Mutating a nanobody against CbpM

A leucine flanked by two glutamates, at the end of a helix, marks this site on the bacterial chaperone modulatory protein CbpM. All structures here are computed, and every effect reflects how a model rates the predicted interface, with nothing measured.

The target sequence: MVHRYFRLEEVLRDLEVDREFVRVLEVEEIIHPKLSSEGETVLSAEDVERVRLARVLMRELEVNLPGVEVVLHLREELLSLQRQFGEILEQLVQELRKELSRR

The starting nanobody: QVQLVESGGGSVQAGGSLRLSCAASGYTLDDDLVAWFRQAPGKGDERVAVILWSLGIANYADSVKGRFTISQDNAKNTVYLQMNSLKPEDTALYYCASKNPLGGGPAGWNWGQGTQVTVSS

Here is the predicted structure of the unmutated complex.
């Protein structure tokens, strides 16, 4: 899978958040910014999604920071389970095709 | 492109209940905020309830907390506002709006046309 990275300055501008907001999320280990080979701070696509959702939860829905951590964790577990079910369903389809071919 | 259609408004006596509906067509409400606003005569807009469609997390204005409930029906792509214990000061044009803050769409709200609610003493 190809990982896409976004420059921090673009994320701040596009999501209308300041560096302090992002730093708070980093300190709480909600996101893990990295340095590019050019020395710029970058965020993975997953971390950009976390910043975006954290902003909505806090600003629009008045969820506090501990609540944001819980929501993000549970959402990601749900997405992981959905992927696992998709893989199981694909395996079942493949096994059914094999059974039909043997008949 | 996006079209929001409100329904369910009308006249009721104080203490009564109404349920407003806001049906969305033309797109999926996947990551949208959907909100109910109201405008009383001679006053500015007030956002009375908001829900994040993807997670069902809601918030309310203090003026309606405990009396109004926002909810969603994913199958019908519809948001509801259940209004209980209505007061004359709840009289207003109620309209729904959507905004996709997670998808990078337009910064502003996409508005419906509104439905009138009148609460008599």
């Amino acid at each position: 899978m190809v990982h896409r990275y976004f420059r921090l300055e673009e994320v701040l501008r596009d999501l209308e958040v300041d560096r302090e907001f992002v730093r708070v999320l980093e300190v709480e280990e909600i996101i893990h910014p990295k340095l590019s080979s050019e020395g710029e701070t970058v965020l993975s696509a997953e971390d950009v999604e976390r910043v975006r959702l954290a902003r909505v939860l806090m600003r629009e829905l008045e969820v506090n920071l501990p609540g944001v951590e819980v929501v993000l964790h549970l959402r990601e577990e749900l997405l992981s389970l959905q992927r696992q079910f998709g893989e199981i369903l694909e395996q079942l389809v493949q096994e059914l095709r094999k059974e039909l071919s043997r008949r | 492109q996006v079209q929001l259609v409100e329904s369910g408004g009308g006249s009721v006596q104080a203490g009564g209940s109404l349920r407003l509906s806001c049906a969305a067509s033309g797109y999926t409400l996947d990551d949208d905020l959907v909100a109910w606003f109201r405008q009383a005569p001679g006053k500015g807009d007030e956002r009375v309830a908001v829900i994040l469609w993807s997670l069902g997390i809601a918030n309310y204005a203090d003026s309606v907390k405990g009396r109004f409930t926002i909810s969603q029906d994913n199958a019908k792509n519809t948001v509801y506002l259940q209004m209980n214990s209505l007061k004359p000061e709840d009289t207003a044009l109620y309209y729904c709006a959507s905004k996709n803050p997670l998808g990078g769409g337009p910064a502003g709200w996409n508005w419906g046309q509104g439905t009138q609610v009148t609460v008599s003493s």

Numbering runs sequentially along each chain, without an antibody scheme. At the start, the binder's CDR2 gathers around that leucine, target L61, while its framework R47 forms a salt bridge and a hydrogen bond with target E60. Each round mutates the incumbent, the best design so far.

What does P101V do in CDR3? It is predicted to stabilize the complex, and the variant becomes the incumbent. Valine rests against target V56 just as proline did, so the contacts do not explain the gain. Freeing the backbone from proline's ring may help the loop settle.

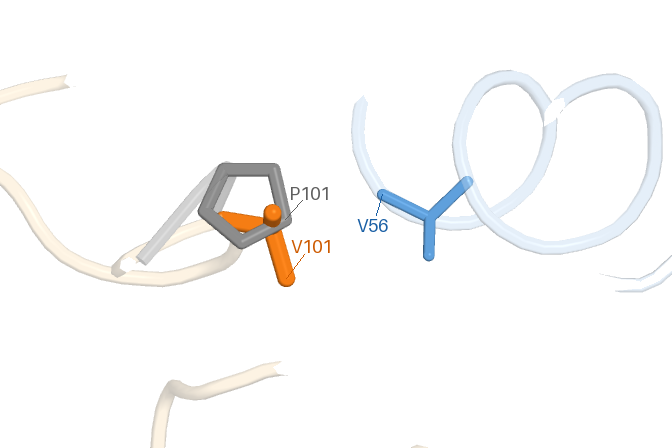
P101V beside target V56, with the old side chain gray, the new one orange and target residues blue. These views use one predicted model apiece and draw its polar contacts as dashes; the text counts only contacts that most of the models share.

How does L33V+G103F+P106R, spanning CDR1 and CDR3, fare? It ranks far lower. In the incumbent, binder L33 lies against target V56 and E60, G103 grazes target R52, and P106 has no steady partner. The variant cannot be placed reliably, and no single mutation can be blamed.

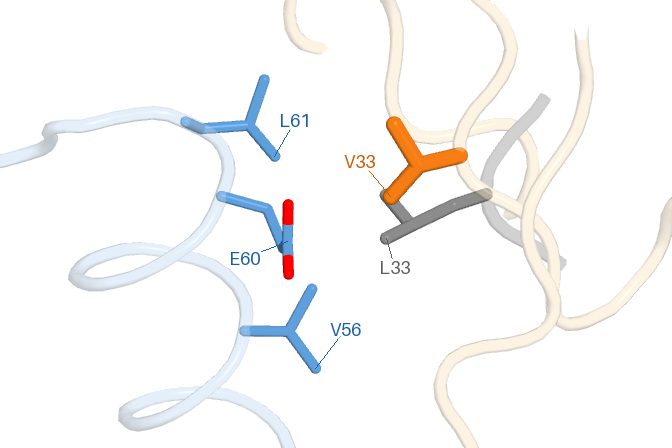
L33V with target V56, E60 and L61.

What about L33V alone? Predicted affinity falls. The shorter valine loses target E60 and only brushes V56, which suggests that leucine's reach matters. Binder N59 also leaves target E62, and a new salt bridge from binder K99 to E60 does not compensate. The milder loss implies that the previous round's other mutations added harm.

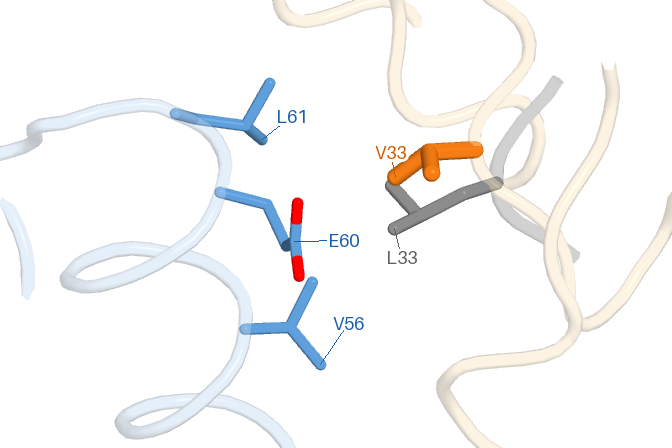
L33V near target V56, E60 and L61.

Does L102Y suit CDR3? It comes out behind in the prediction. Tyrosine trades leucine's contact with target L53 for packing against E49 and R52 and hydrogen bonds to E49 and R75. Binder D31 gains a salt bridge to R75, but binder L55 loses L53. The polar gains apparently do not repay the lost hydrophobic contact.

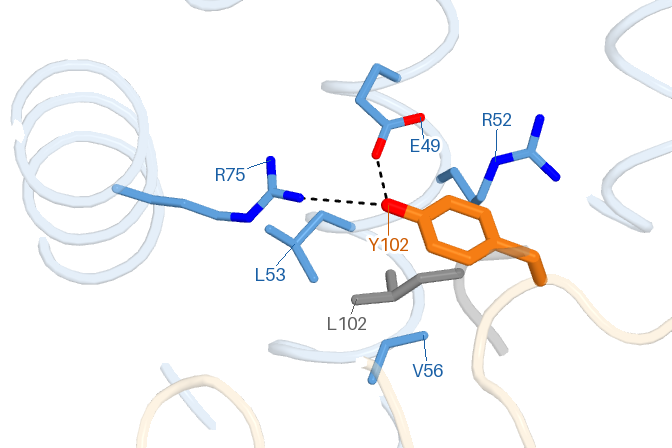
L102Y among target E49, R52, L53, V56 and R75.

What follows from L33A+L52P+G103S, one mutation in each CDR? The set is predicted to destabilize the complex severely, and no dependable pose emerges. Binder L33 and L52 both cover target V56 in the incumbent, and L52 also meets L61. Removing both leucines plausibly strips that cover, though the serine's share is unknown.

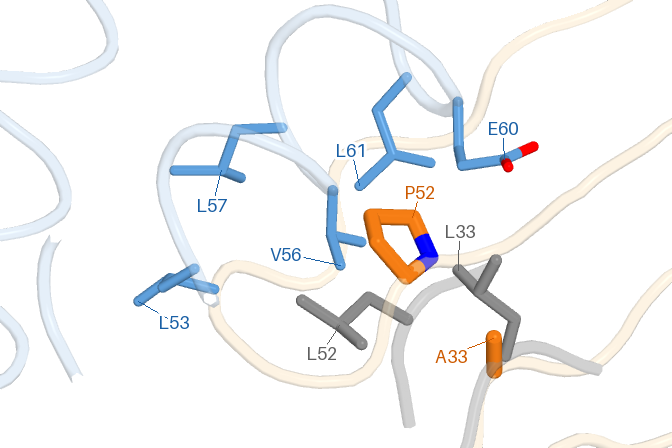
L52P and L33A laid onto the incumbent's pose, near target V56, E60 and L61.

Where does L33F+V50Y+L55A, in CDR1 and CDR2, land? It ranks far below the incumbent, with its placement uncertain. Binder V50 previously just reached target E60 and L61, while L55 lay against target L53 and R75. The rings may crowd the area around E60, and alanine may leave a gap, but these effects cannot be separated here.

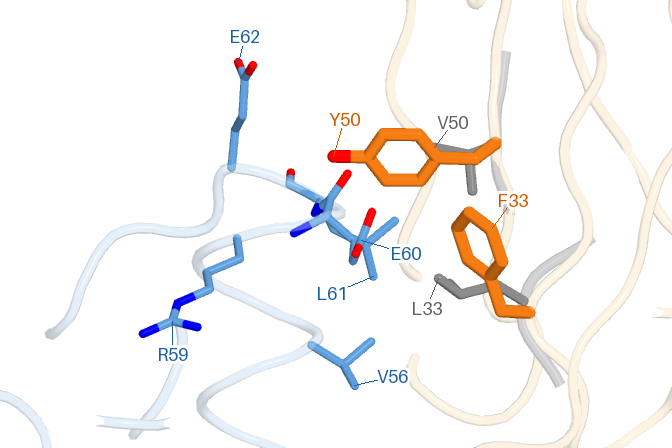
L33F and V50Y laid onto the incumbent's pose, near target V56, E60 and L61.

How does CDR2 take V50F+L52F+N59M? Predicted affinity falls steeply. All three original residues border target L61, and binder N59 also touches E62. Larger side chains may overfill this space, although the model gives no trustworthy arrangement to check.

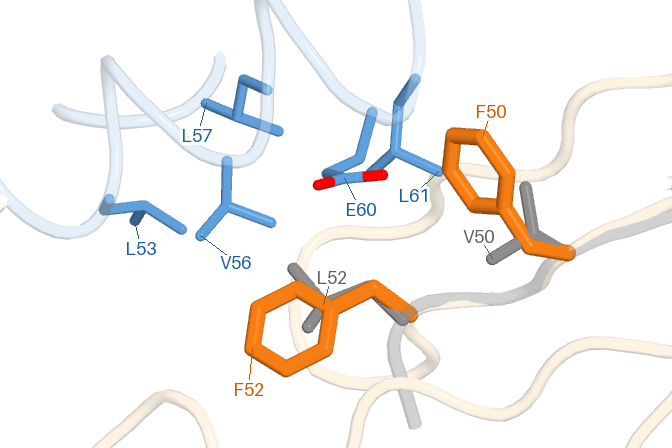
L52F and V50F laid onto the incumbent's pose, near target V56, L57 and L61.

What happens with L55G+N59L+V101Y, across CDR2 and CDR3? The variant comes out far behind in the prediction and lacks a settled pose. It removes the side chain facing target L53 and R75, loses a polar group beside E62 and adds bulk at target V56. Any of these could be responsible.

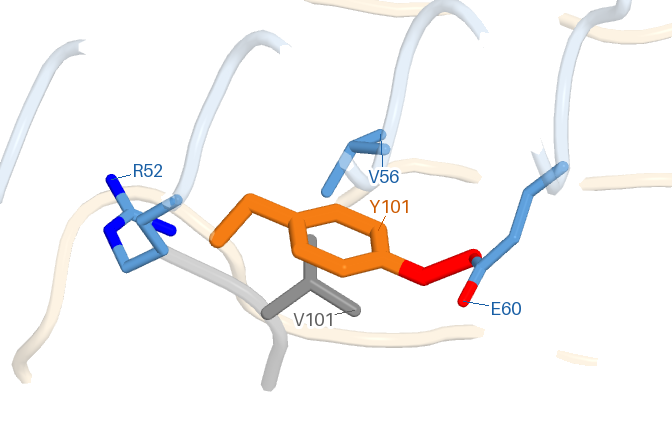
V101Y with target R52, V56 and E60.

And L55A by itself? It is predicted to destabilize the complex greatly. Alanine keeps no steady hold where leucine met target L53 and R75, and binder I57 loses target V71. The leucine seems to support its neighbor too, and losing it could be enough to account for the earlier L55A and L55G results.

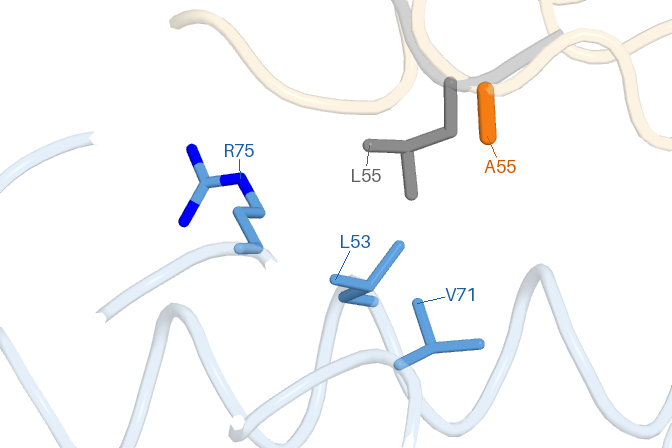
L55A near target L53, V71 and R75.

Is L102V a help or a hindrance? It ranks lower. Valine gives up target L53 and only skims R52, while binder L55 loses L53 and binder L52 loses target V56. Binder D31 gains salt bridges to target R52 and R75 but approaches the like-charged E49. As with tyrosine, new polar contacts seem not to offset thinner packing.

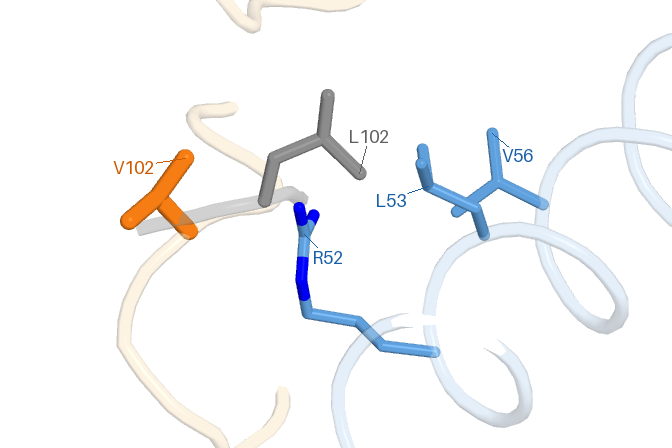
L102V beside target R52, L53 and V56.

What does L55E bring to CDR2? Predicted affinity falls sharply. Glutamate forms a salt bridge with target R75, yet loses leucine's packing against that residue and L53. This spot probably favors nonpolar contact, including with the arginine's carbon chain, over charge pairing.

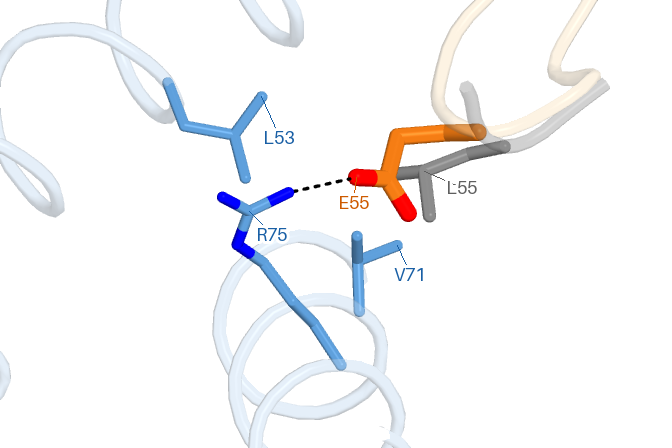
L55E near target L53, V71 and R75.

How does G56V+L102A+P106R, in CDR2 and CDR3, compare? It ranks higher and becomes the incumbent. Binder R106 lies against target E16 and forms a salt bridge with it, where proline had no steady contact. Binder position 56 stays clear of the target, and A102 merely grazes R52, with both it and binder L55 losing target L53. The backbone of binder V101 now hydrogen bonds to R52, and binder D31 pairs with R52 while nearing E49. These gains may outweigh the lost packing, so leucine at 102 is dispensable in this setting, but no mutation can be credited alone.

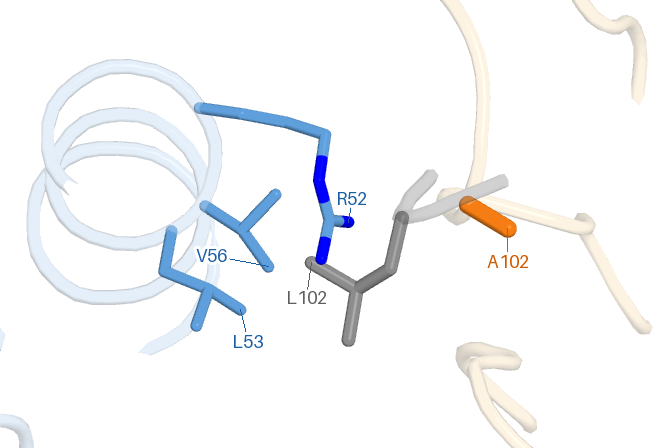
L102A beside target R52, L53 and V56.

What comes of L52F+V101F+G105K, in the same loops? The prediction puts it far behind. Binder F52 keeps target V56 and L61 and adds L53, while F101 retains valine's contacts. Binder K105 loses glycine's light touch on target D14, L15, E16 and R55. So large a drop is not evident from the contacts, though crowding or a stiffer loop could contribute.

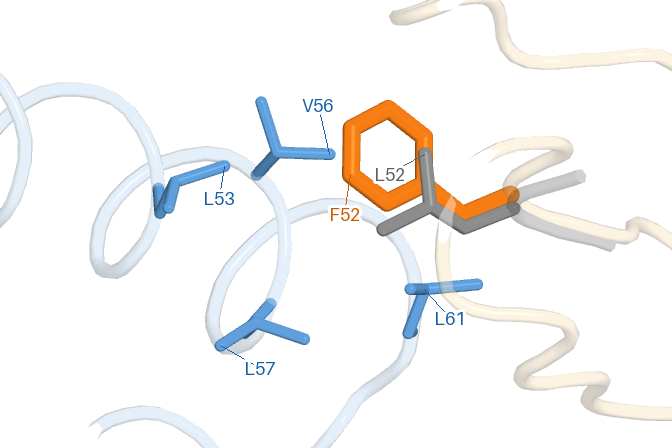
L52F among target L53, V56, L57 and L61.

Where does L52I+G103N+R106Y stand? It ranks much lower, and the model cannot place it with confidence. Tyrosine cannot keep the salt bridge to target E16, isoleucine branches differently against target V56 and L61, and asparagine replaces a flexible glycine near target L15 and R52. Their separate costs are unknown.

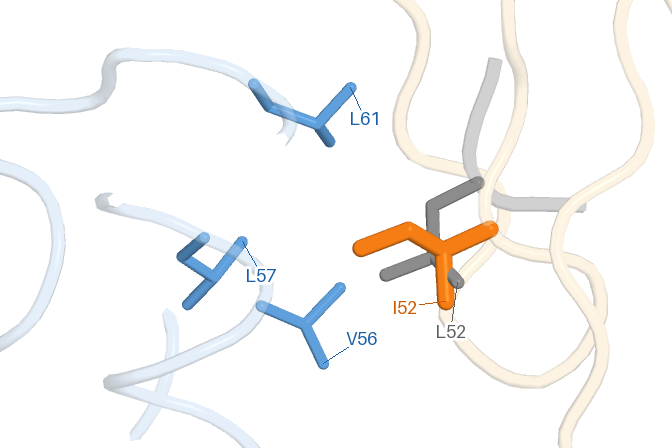
L52I with target V56, L57 and L61.

What is the effect of V101P+G104S+R106Y, all in CDR3? It is predicted to destabilize the complex heavily. Proline still meets target V56, but the backbone hydrogen bond to R52 disappears. Binder S104 shifts glycine's faint contact from target D14 and L15 to E16, which Y106 only brushes. Undoing the polar links to R52 and E16 together is a plausible cause.

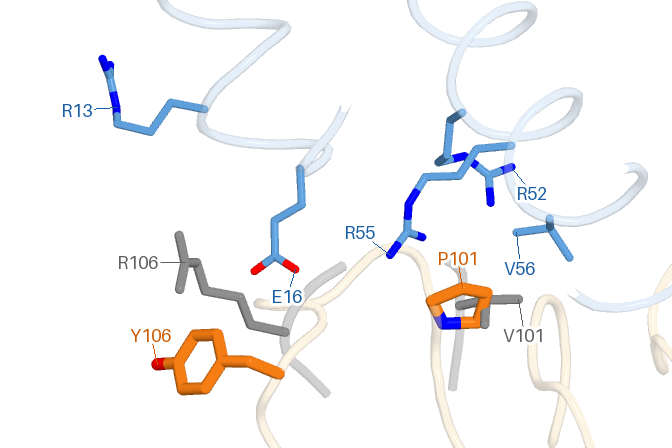
R106Y and V101P near target E16, R52, R55 and V56.

How does L55I+A102G+R106I do? Predicted affinity falls, though less steeply. Binder I55 keeps target R75 and adds L53 and V71, and G102 grazes R52 as alanine did. Binder I106 still touches target E16 but cannot form the salt bridge, which may be the main cost, though that is not isolated.

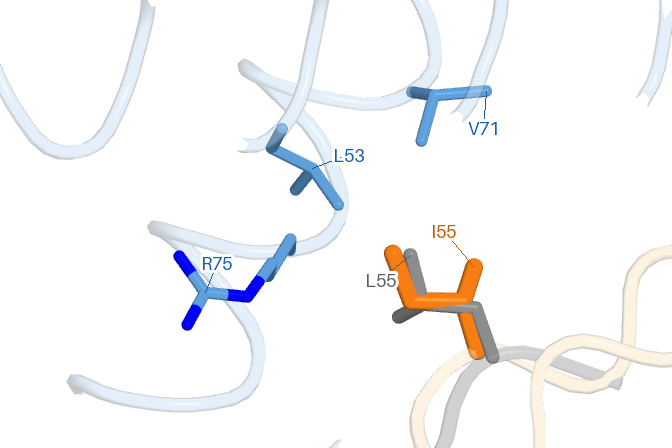
L55I near target L53, V71 and R75.

The best design overall carries G56V+P101V+L102A+P106R. It ranks far higher than the start, with moderate confidence in its predicted interface.

Its sequence: QVQLVESGGGSVQAGGSLRLSCAASGYTLDDDLVAWFRQAPGKGDERVAVILWSLVIANYADSVKGRFTISQDNAKNTVYLQMNSLKPEDTALYYCASKNVAGGGRAGWNWGQGTQVTVSS

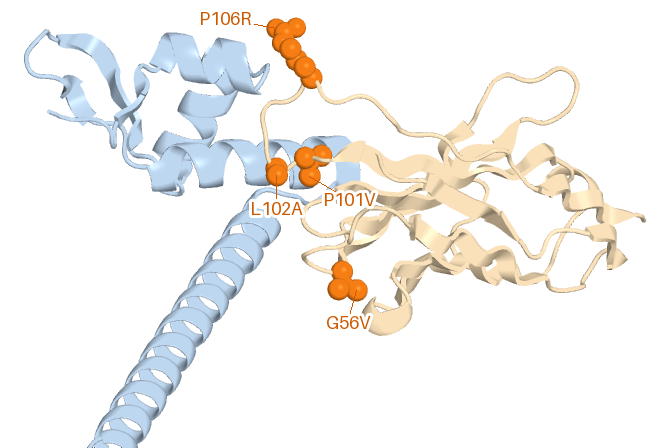
The final complex, with the target pale blue, the binder pale orange and side chains that differ from the start as orange spheres.

The predictions favor aliphatic side chains over the target's V56, L61, V71 and the stem of R75, supplied by binder L33, V50, L52, L55, I57 and V101. The clearest single-mutation evidence supports leucine at 33, leucine at 55 and valine over proline at 101. Polar partners line the rim: binder R47 with target E60, N59 with E62, D31 and the V101 backbone with R52, and R106 with E16. A positive charge at 106 and alanine at 102 have support only from combined mutations.

The predictions argue against shortening L33, making position 55 small or acidic, and putting tyrosine or valine in place of L102. Aromatic additions to the central patch and replacements of the glycines at 103 to 105 also fare badly, though always alongside other mutations. At this site, a new salt bridge that costs hydrophobic packing is not reliably favored.